# Side-chain replacements in a minibinder against a Shewanella Imm8 family immunity protein

The target was an Imm8 family immunity protein from Shewanella.

Target sequence: MRAELKNYFSPDFDIKTYWPENEKIFHFLLSLSIGPEGDETSNNFDVEIISFQSLECNSEDLVLGGNKIFLREYDIPLLISKIERYCNKCIGNSWDEIVNQLSRLGRFEYD

Starting binder sequence: LLRLLRREYEEAKRLVREPDRKERFVNPYKRFRKYVKKMSGKQAERQIELFILQIRAFKKVVRRLNQ

Every structure and outcome here came from computational prediction, and nothing was measured at the bench.

## Pro28→Gln and Leu50→Ile

The first step combined Pro28→Gln in binder helix 2 with Leu50→Ile in helix 3, and it outperformed the starting design in silico. Pro28 had only grazed the target's Asp75. Glutamine, longer and polar, lay against Trp19 and Asp75 and hydrogen-bonded to the backbone of Tyr74. Ile50 kept leucine's contact with target Lys16 but let go of Ile76, Pro77 and Ile80.

The contacts suggested that position 28 supplied the benefit, although the pairing left that unproven. Both replacements entered the working design.

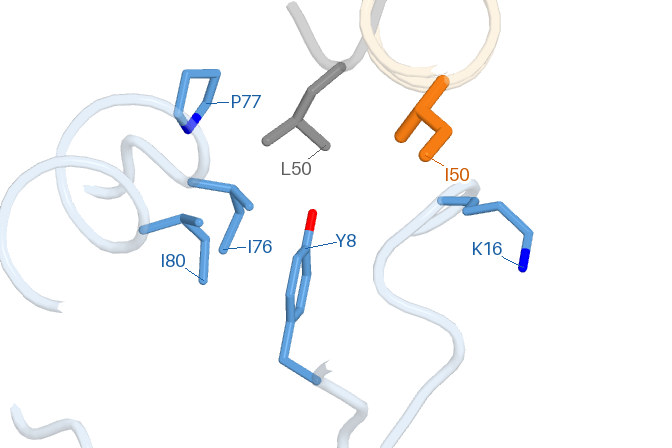
Leu50→Ile is shown near target Lys16, Ile76, Pro77 and Ile80, with the old side chain gray, the new one orange and target residues blue. Dashes in these pictures mark polar contacts in a single prediction; only those that persist from model to model count as bonds in the text.

## Arg21→Ala and Phe51→Leu

With Arg21→Ala in helix 2 and Phe51→Leu in helix 3, the binder underperformed the working design. Arg21 had formed a salt bridge with target Glu23 and a hydrogen bond to the backbone of Glu21, whereas alanine made no lasting contact. Leu51 still rested on target Pro77, though without an aromatic face to offer the proline ring. Either change could have been responsible, and neither was kept.

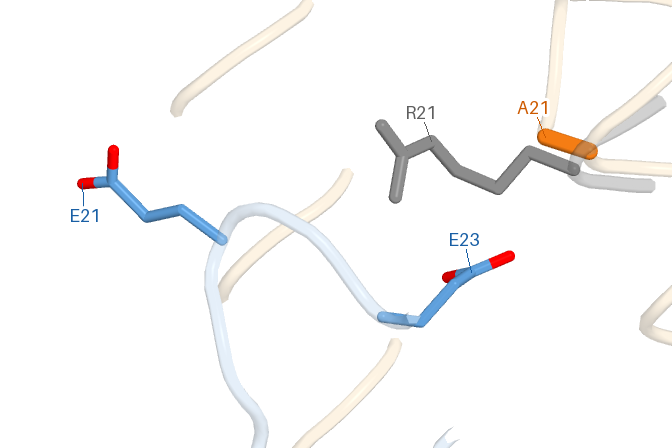
Arg21→Ala is shown beside target Glu21 and Glu23.

## Leu53→Val

Leu53→Val, in helix 3, also underperformed. Both side chains touched target Lys16, but farther away the binder's Gln28 lost its hold on Trp19 and Tyr74. Valine is shorter and less comfortable in a helix, so it may have shifted how the binder sat. Leu53 stayed.

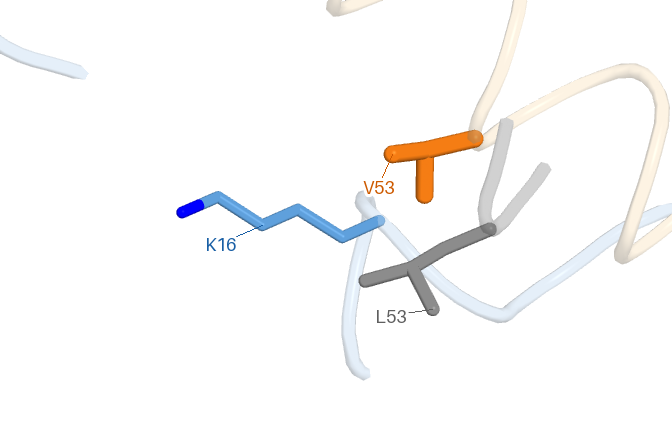
Leu53→Val is shown against target Lys16.

## Arg24→Glu

Reversing a helix 2 charge with Arg24→Glu underperformed by a wide margin, and the complex could no longer be placed reliably. Arg24 had paired with target Glu23 and lain along Lys24 and Glu73. Despite that lysine, the patch was mostly acidic and probably repelled an incoming carboxylate. The replacement was discarded.

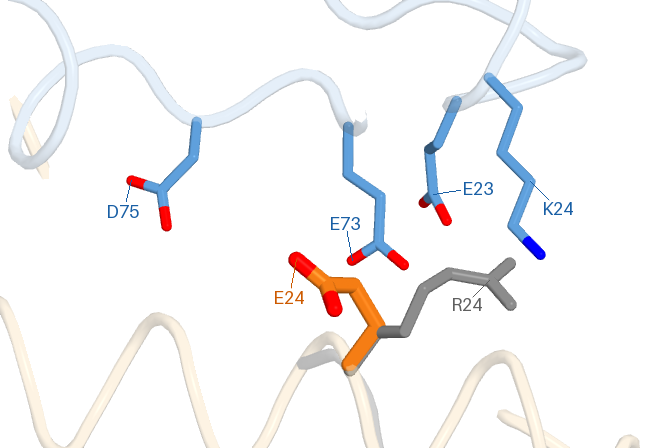
Arg24→Glu, overlaid on the earlier design's pose, is shown among target Glu23, Lys24, Glu73 and Asp75.

## Arg21→Val

Arg21→Val came out roughly level with the working design. Valine merely brushed target Glu23, giving up both the salt bridge and the backbone hydrogen bond to Glu21. Those interactions therefore appeared dispensable, and their loss alone seemed a poor explanation for the earlier alanine and leucine pair. With nothing gained, Arg21 remained.

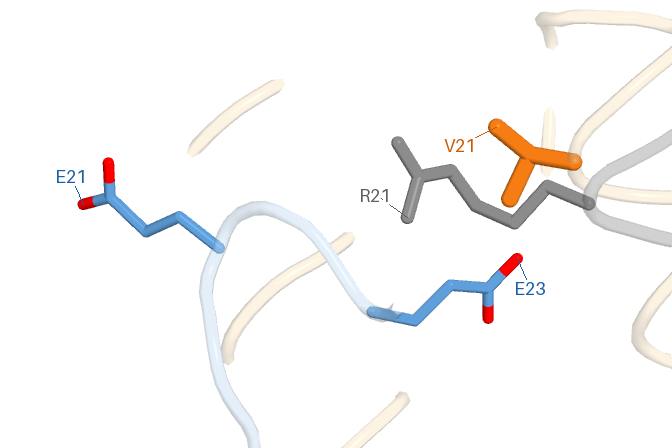
Arg21→Val is shown next to target Glu21 and Glu23.

## Gln54→Glu

In helix 3, Gln54→Glu underperformed severely and left no trustworthy binding mode. Gln54 had hydrogen-bonded to the backbone of target Ile15 and nestled against Lys16 and Trp19. Glutamate has almost the same shape, but its charged side chain cannot donate a hydrogen bond. Pressing it against backbone carbonyls and an indole ring was probably costly, and it was rejected.

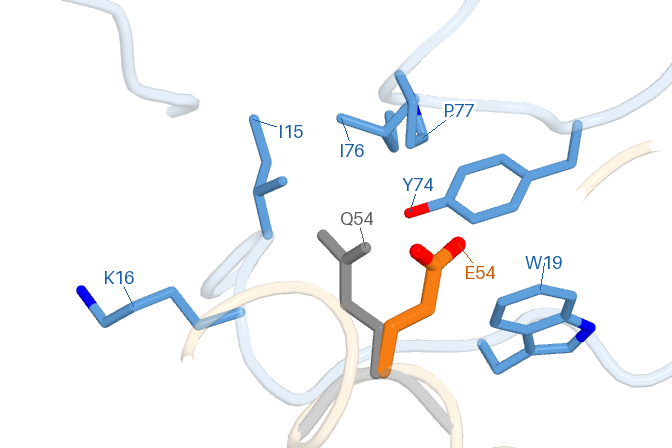
Gln54→Glu, superimposed on the earlier design's pose, is shown with target Ile15, Lys16, Trp19, Tyr74, Ile76 and Pro77.

## Gln54→Thr

A neutral replacement at the same site, Gln54→Thr, likewise underperformed heavily, again without a dependable pose. Threonine can donate a hydrogen bond, but it was probably too short to reach the target's Ile15 backbone. Together, the two variants suggested that the site needed both glutamine's length and its amide, so Gln54 was retained.

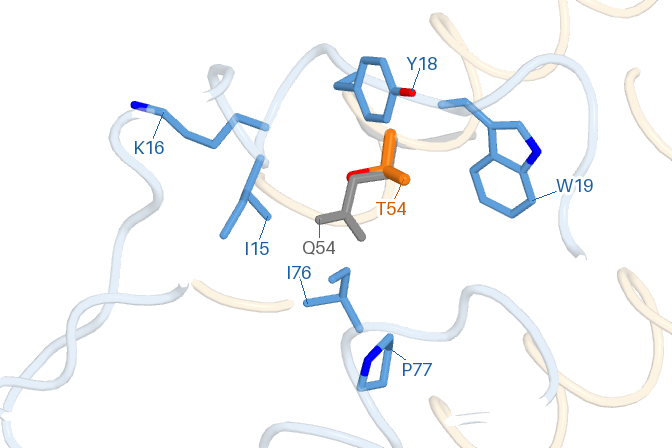
Gln54→Thr is shown with target Ile15, Lys16, Tyr18, Trp19, Ile76 and Pro77.

## Gln28→Lys

Back in helix 2, Gln28→Lys outperformed the working design in silico. Lysine preserved the packing on target Trp19 and Asp75 and exchanged the Tyr74 backbone hydrogen bond for a salt bridge with Glu73. The binder's Arg24 also paired with Glu73, while its Arg31 parted from Asp75.

Lysine plausibly suited this spot because its hydrocarbon stem could lie on the tryptophan while its charged tip met the acidic loop. Lys28 was carried forward.

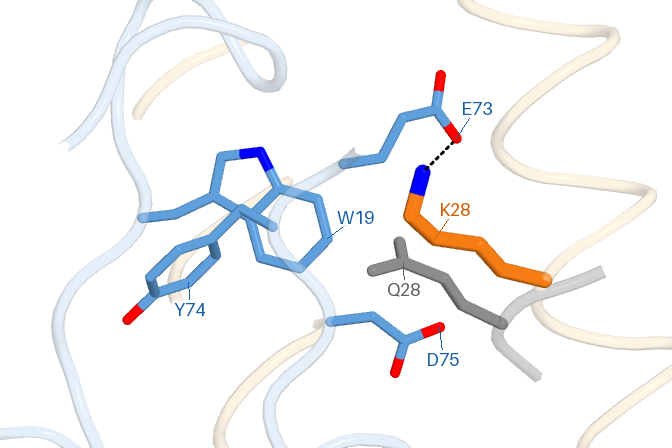
Gln28→Lys is shown among target Trp19, Glu73, Tyr74 and Asp75.

## Glu18→Asp

Glu18→Asp made no appreciable difference. This residue sat in a binder loop and had no steady contact with the target in either form, so shortening it at the same charge left little to change. The working design kept Glu18.

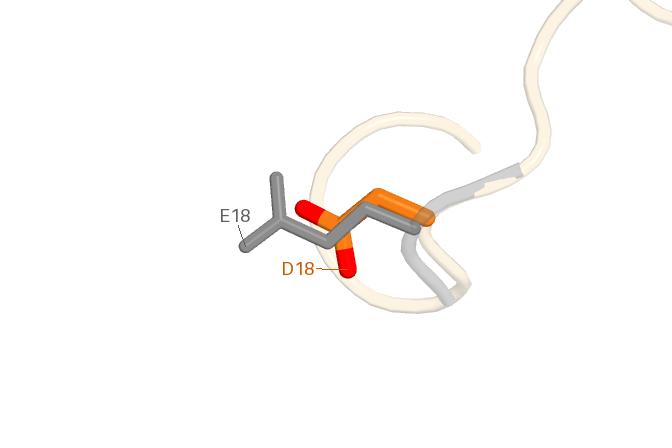
Glu18→Asp is shown with no target residue near enough to draw.

## Lys28→Pro

Restoring the original residue through Lys28→Pro underperformed by a large margin. Proline scarcely reached target Asp75, and the Trp19 packing and Glu73 salt bridge disappeared. Binder Arg24 lost Glu73 as well.

Because Ile50 was still present, this single replacement supported the idea that position 28 had driven the first step's gain. Proline also lacks a backbone NH, which may have been a further drawback in a helix. Lys28 stayed.

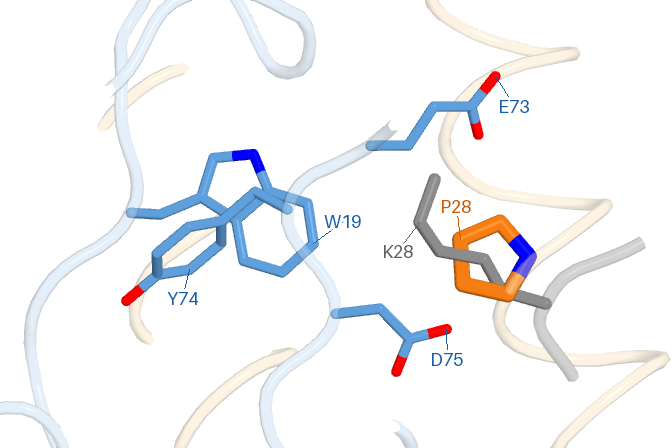
Lys28→Pro is shown near target Trp19, Glu73, Tyr74 and Asp75.

## Arg21→His

The Arg21→His variant underperformed the working design. Histidine made only glancing contact with target Glu23 and lost the bond to the Glu21 backbone, although the binder's Lys28 picked up Glu23. Valine had shed the same interactions without penalty in an earlier working design, so the contacts did not explain the drop. Arg21 was kept.

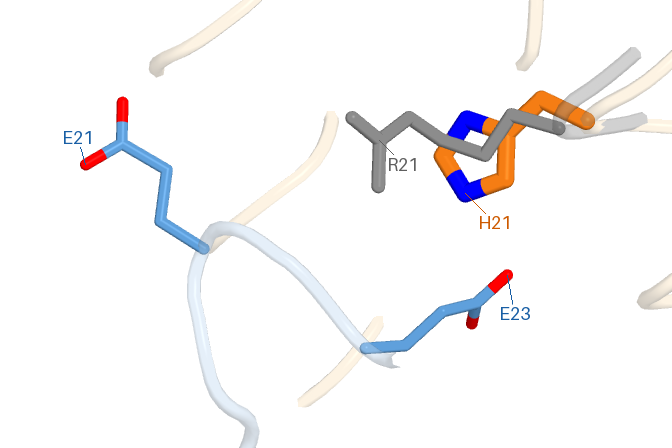
Arg21→His is shown beside target Glu21 and Glu23.

## Tyr35→Arg

Tyr35→Arg, farther along helix 2, outperformed the working design and was adopted. Tyrosine had hydrogen-bonded to the backbone of target Pro77 and Leu78 and touched Ser81. Arginine simply lay against Leu78, while the binder's Gln47 took up the Pro77 backbone bond and packed on that ring.

A flexible side chain may have made room for Gln47, and positive charge may have suited the generally acidic surface. Arg35 formed no salt bridge, however, and binder Gln54 lost its backbone bonds to Lys16 and Tyr18, so the reason remained uncertain.

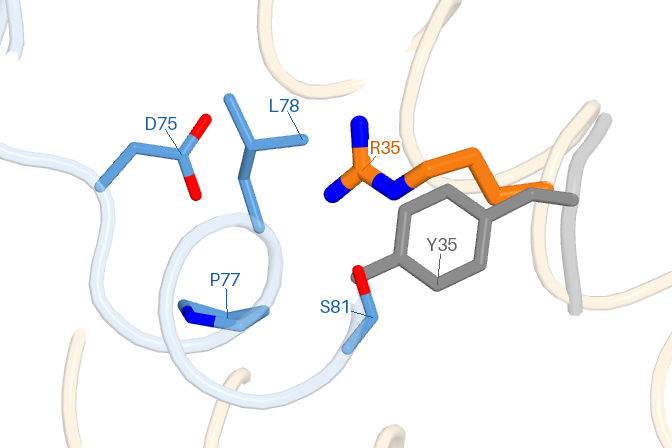
Tyr35→Arg is shown with target Asp75, Pro77, Leu78 and Ser81.

## Arg24→Leu

In silico, Arg24→Leu roughly matched the working design. Leucine gave up the salt bridges to target Glu23 and Glu73 but packed along both residues and Lys24. It also removed the clash of like charges with that lysine, and binder Arg31 took over the pairing with Glu73.

Position 24 thus seemed to tolerate a neutral side chain, which pointed to the added negative charge as glutamate's problem. Arg24 remained in place.

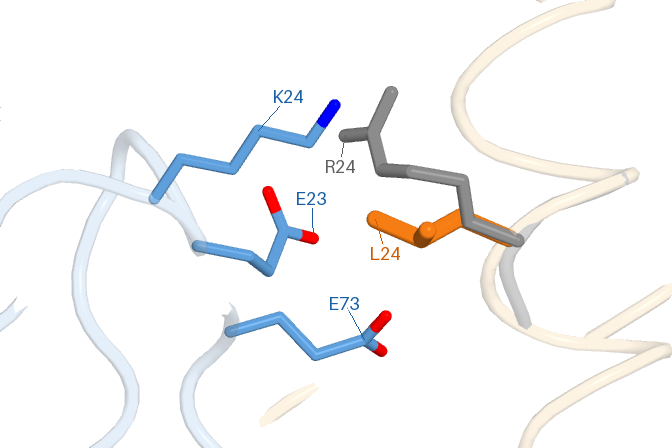
Arg24→Leu is shown against target Glu23, Lys24 and Glu73.

## Ile50→Met and Ala57→Leu

Enlarging two helix 3 residues, Ile50→Met and Ala57→Leu, gave a binder that underperformed. Met50 left target Lys16 for Ile76, Pro77 and Ile80. Alanine had sat against Thr17 and Tyr18, whereas Leu57 touched Lys16, Thr17 and Trp19.

Despite this new hydrophobic packing, the binder lost Gln54's bond to the Ile15 backbone and Lys28's contact with Trp19. Extra bulk may have displaced it, though neither replacement could be blamed individually. Both were dropped.

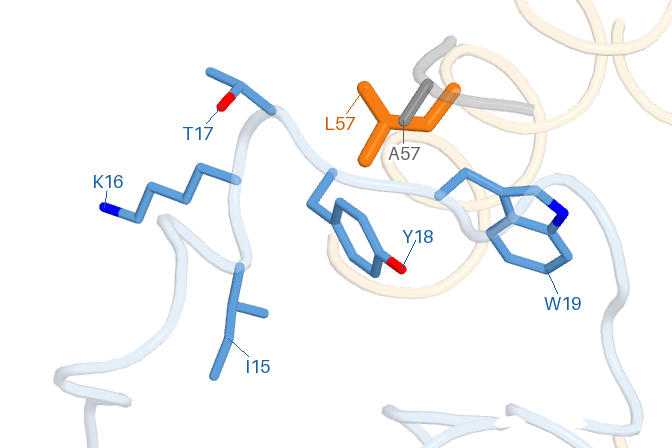
Ala57→Leu is shown beside the target loop from Ile15 to Trp19.

## Leu53→Ile and Ala57→His

Leu53→Ile together with Ala57→His underperformed as well. On helix 3, Ile53 moved from target Lys16 to Thr17, and His57 touched Thr17 but not Tyr18. Binder Lys28 again came off Trp19.

The result fitted either a dislike of β-branching at 53, as with valine, or a shortage of room at 57. The pair could not distinguish these explanations, and Leu53 and Ala57 stayed.

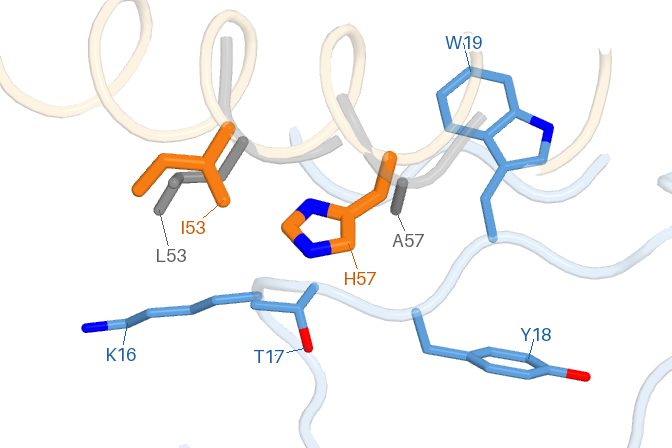
Ala57→His and Leu53→Ile are shown with target Lys16, Thr17, Tyr18 and Trp19.

## Lys28→Arg

Lys28→Arg performed about as well as the working design. By this stage, lysine was pairing with target Asp75 and hydrogen-bonding to the Tyr74 backbone. Arginine paired with Glu23 and Glu73 instead, while preserving the packing on Trp19 and Asp75. A long, positive side chain seemed to matter more than its particular acidic partner. Lys28 was retained.

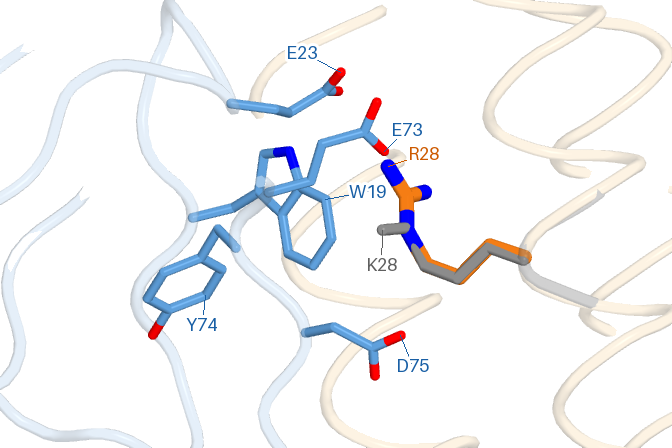
Lys28→Arg is shown among target Trp19, Glu23, Glu73, Tyr74 and Asp75.

## What the predictions favored

The best design overall carried Pro28→Lys, Tyr35→Arg and Leu50→Ile. It far outperformed the starting design in silico, and its interface was predicted with confidence.

Final binder sequence: LLRLLRREYEEAKRLVREPDRKERFVNKYKRFRKRVKKMSGKQAERQIEIFILQIRAFKKVVRRLNQ

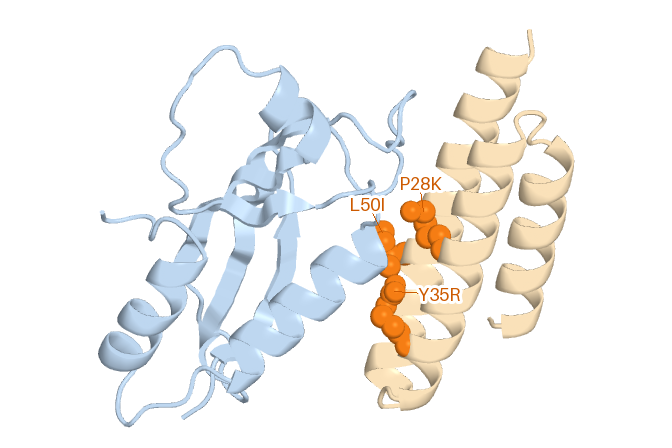
The final complex is shown with the target pale blue, the binder pale orange and the side chains that differ from the start as orange spheres.

On binder helix 2, the predictions favored lysine or arginine at 28, long enough to cover target Trp19 and reach the nearby carboxylates. They preferred arginine to tyrosine at 35, beside Leu78. Position 24 accepted arginine or leucine, and position 21 arginine or valine, so neither site's salt bridges appeared essential.

On helix 3, they favored glutamine at 54, bonded to the target's Ile15 backbone, with leucine at 53 against Lys16. A small residue at 57 looked preferable, although that evidence came only from paired replacements, and Ile50 was never shown to help by itself. Binder Phe58 and Val61 covered Trp19, and Phe32 and Phe51 covered Pro77, but none was tested alone.

The predictions argued most strongly against glutamate at 24, glutamate or threonine at 54, and proline at 28, and more mildly against histidine at 21 and valine at 53.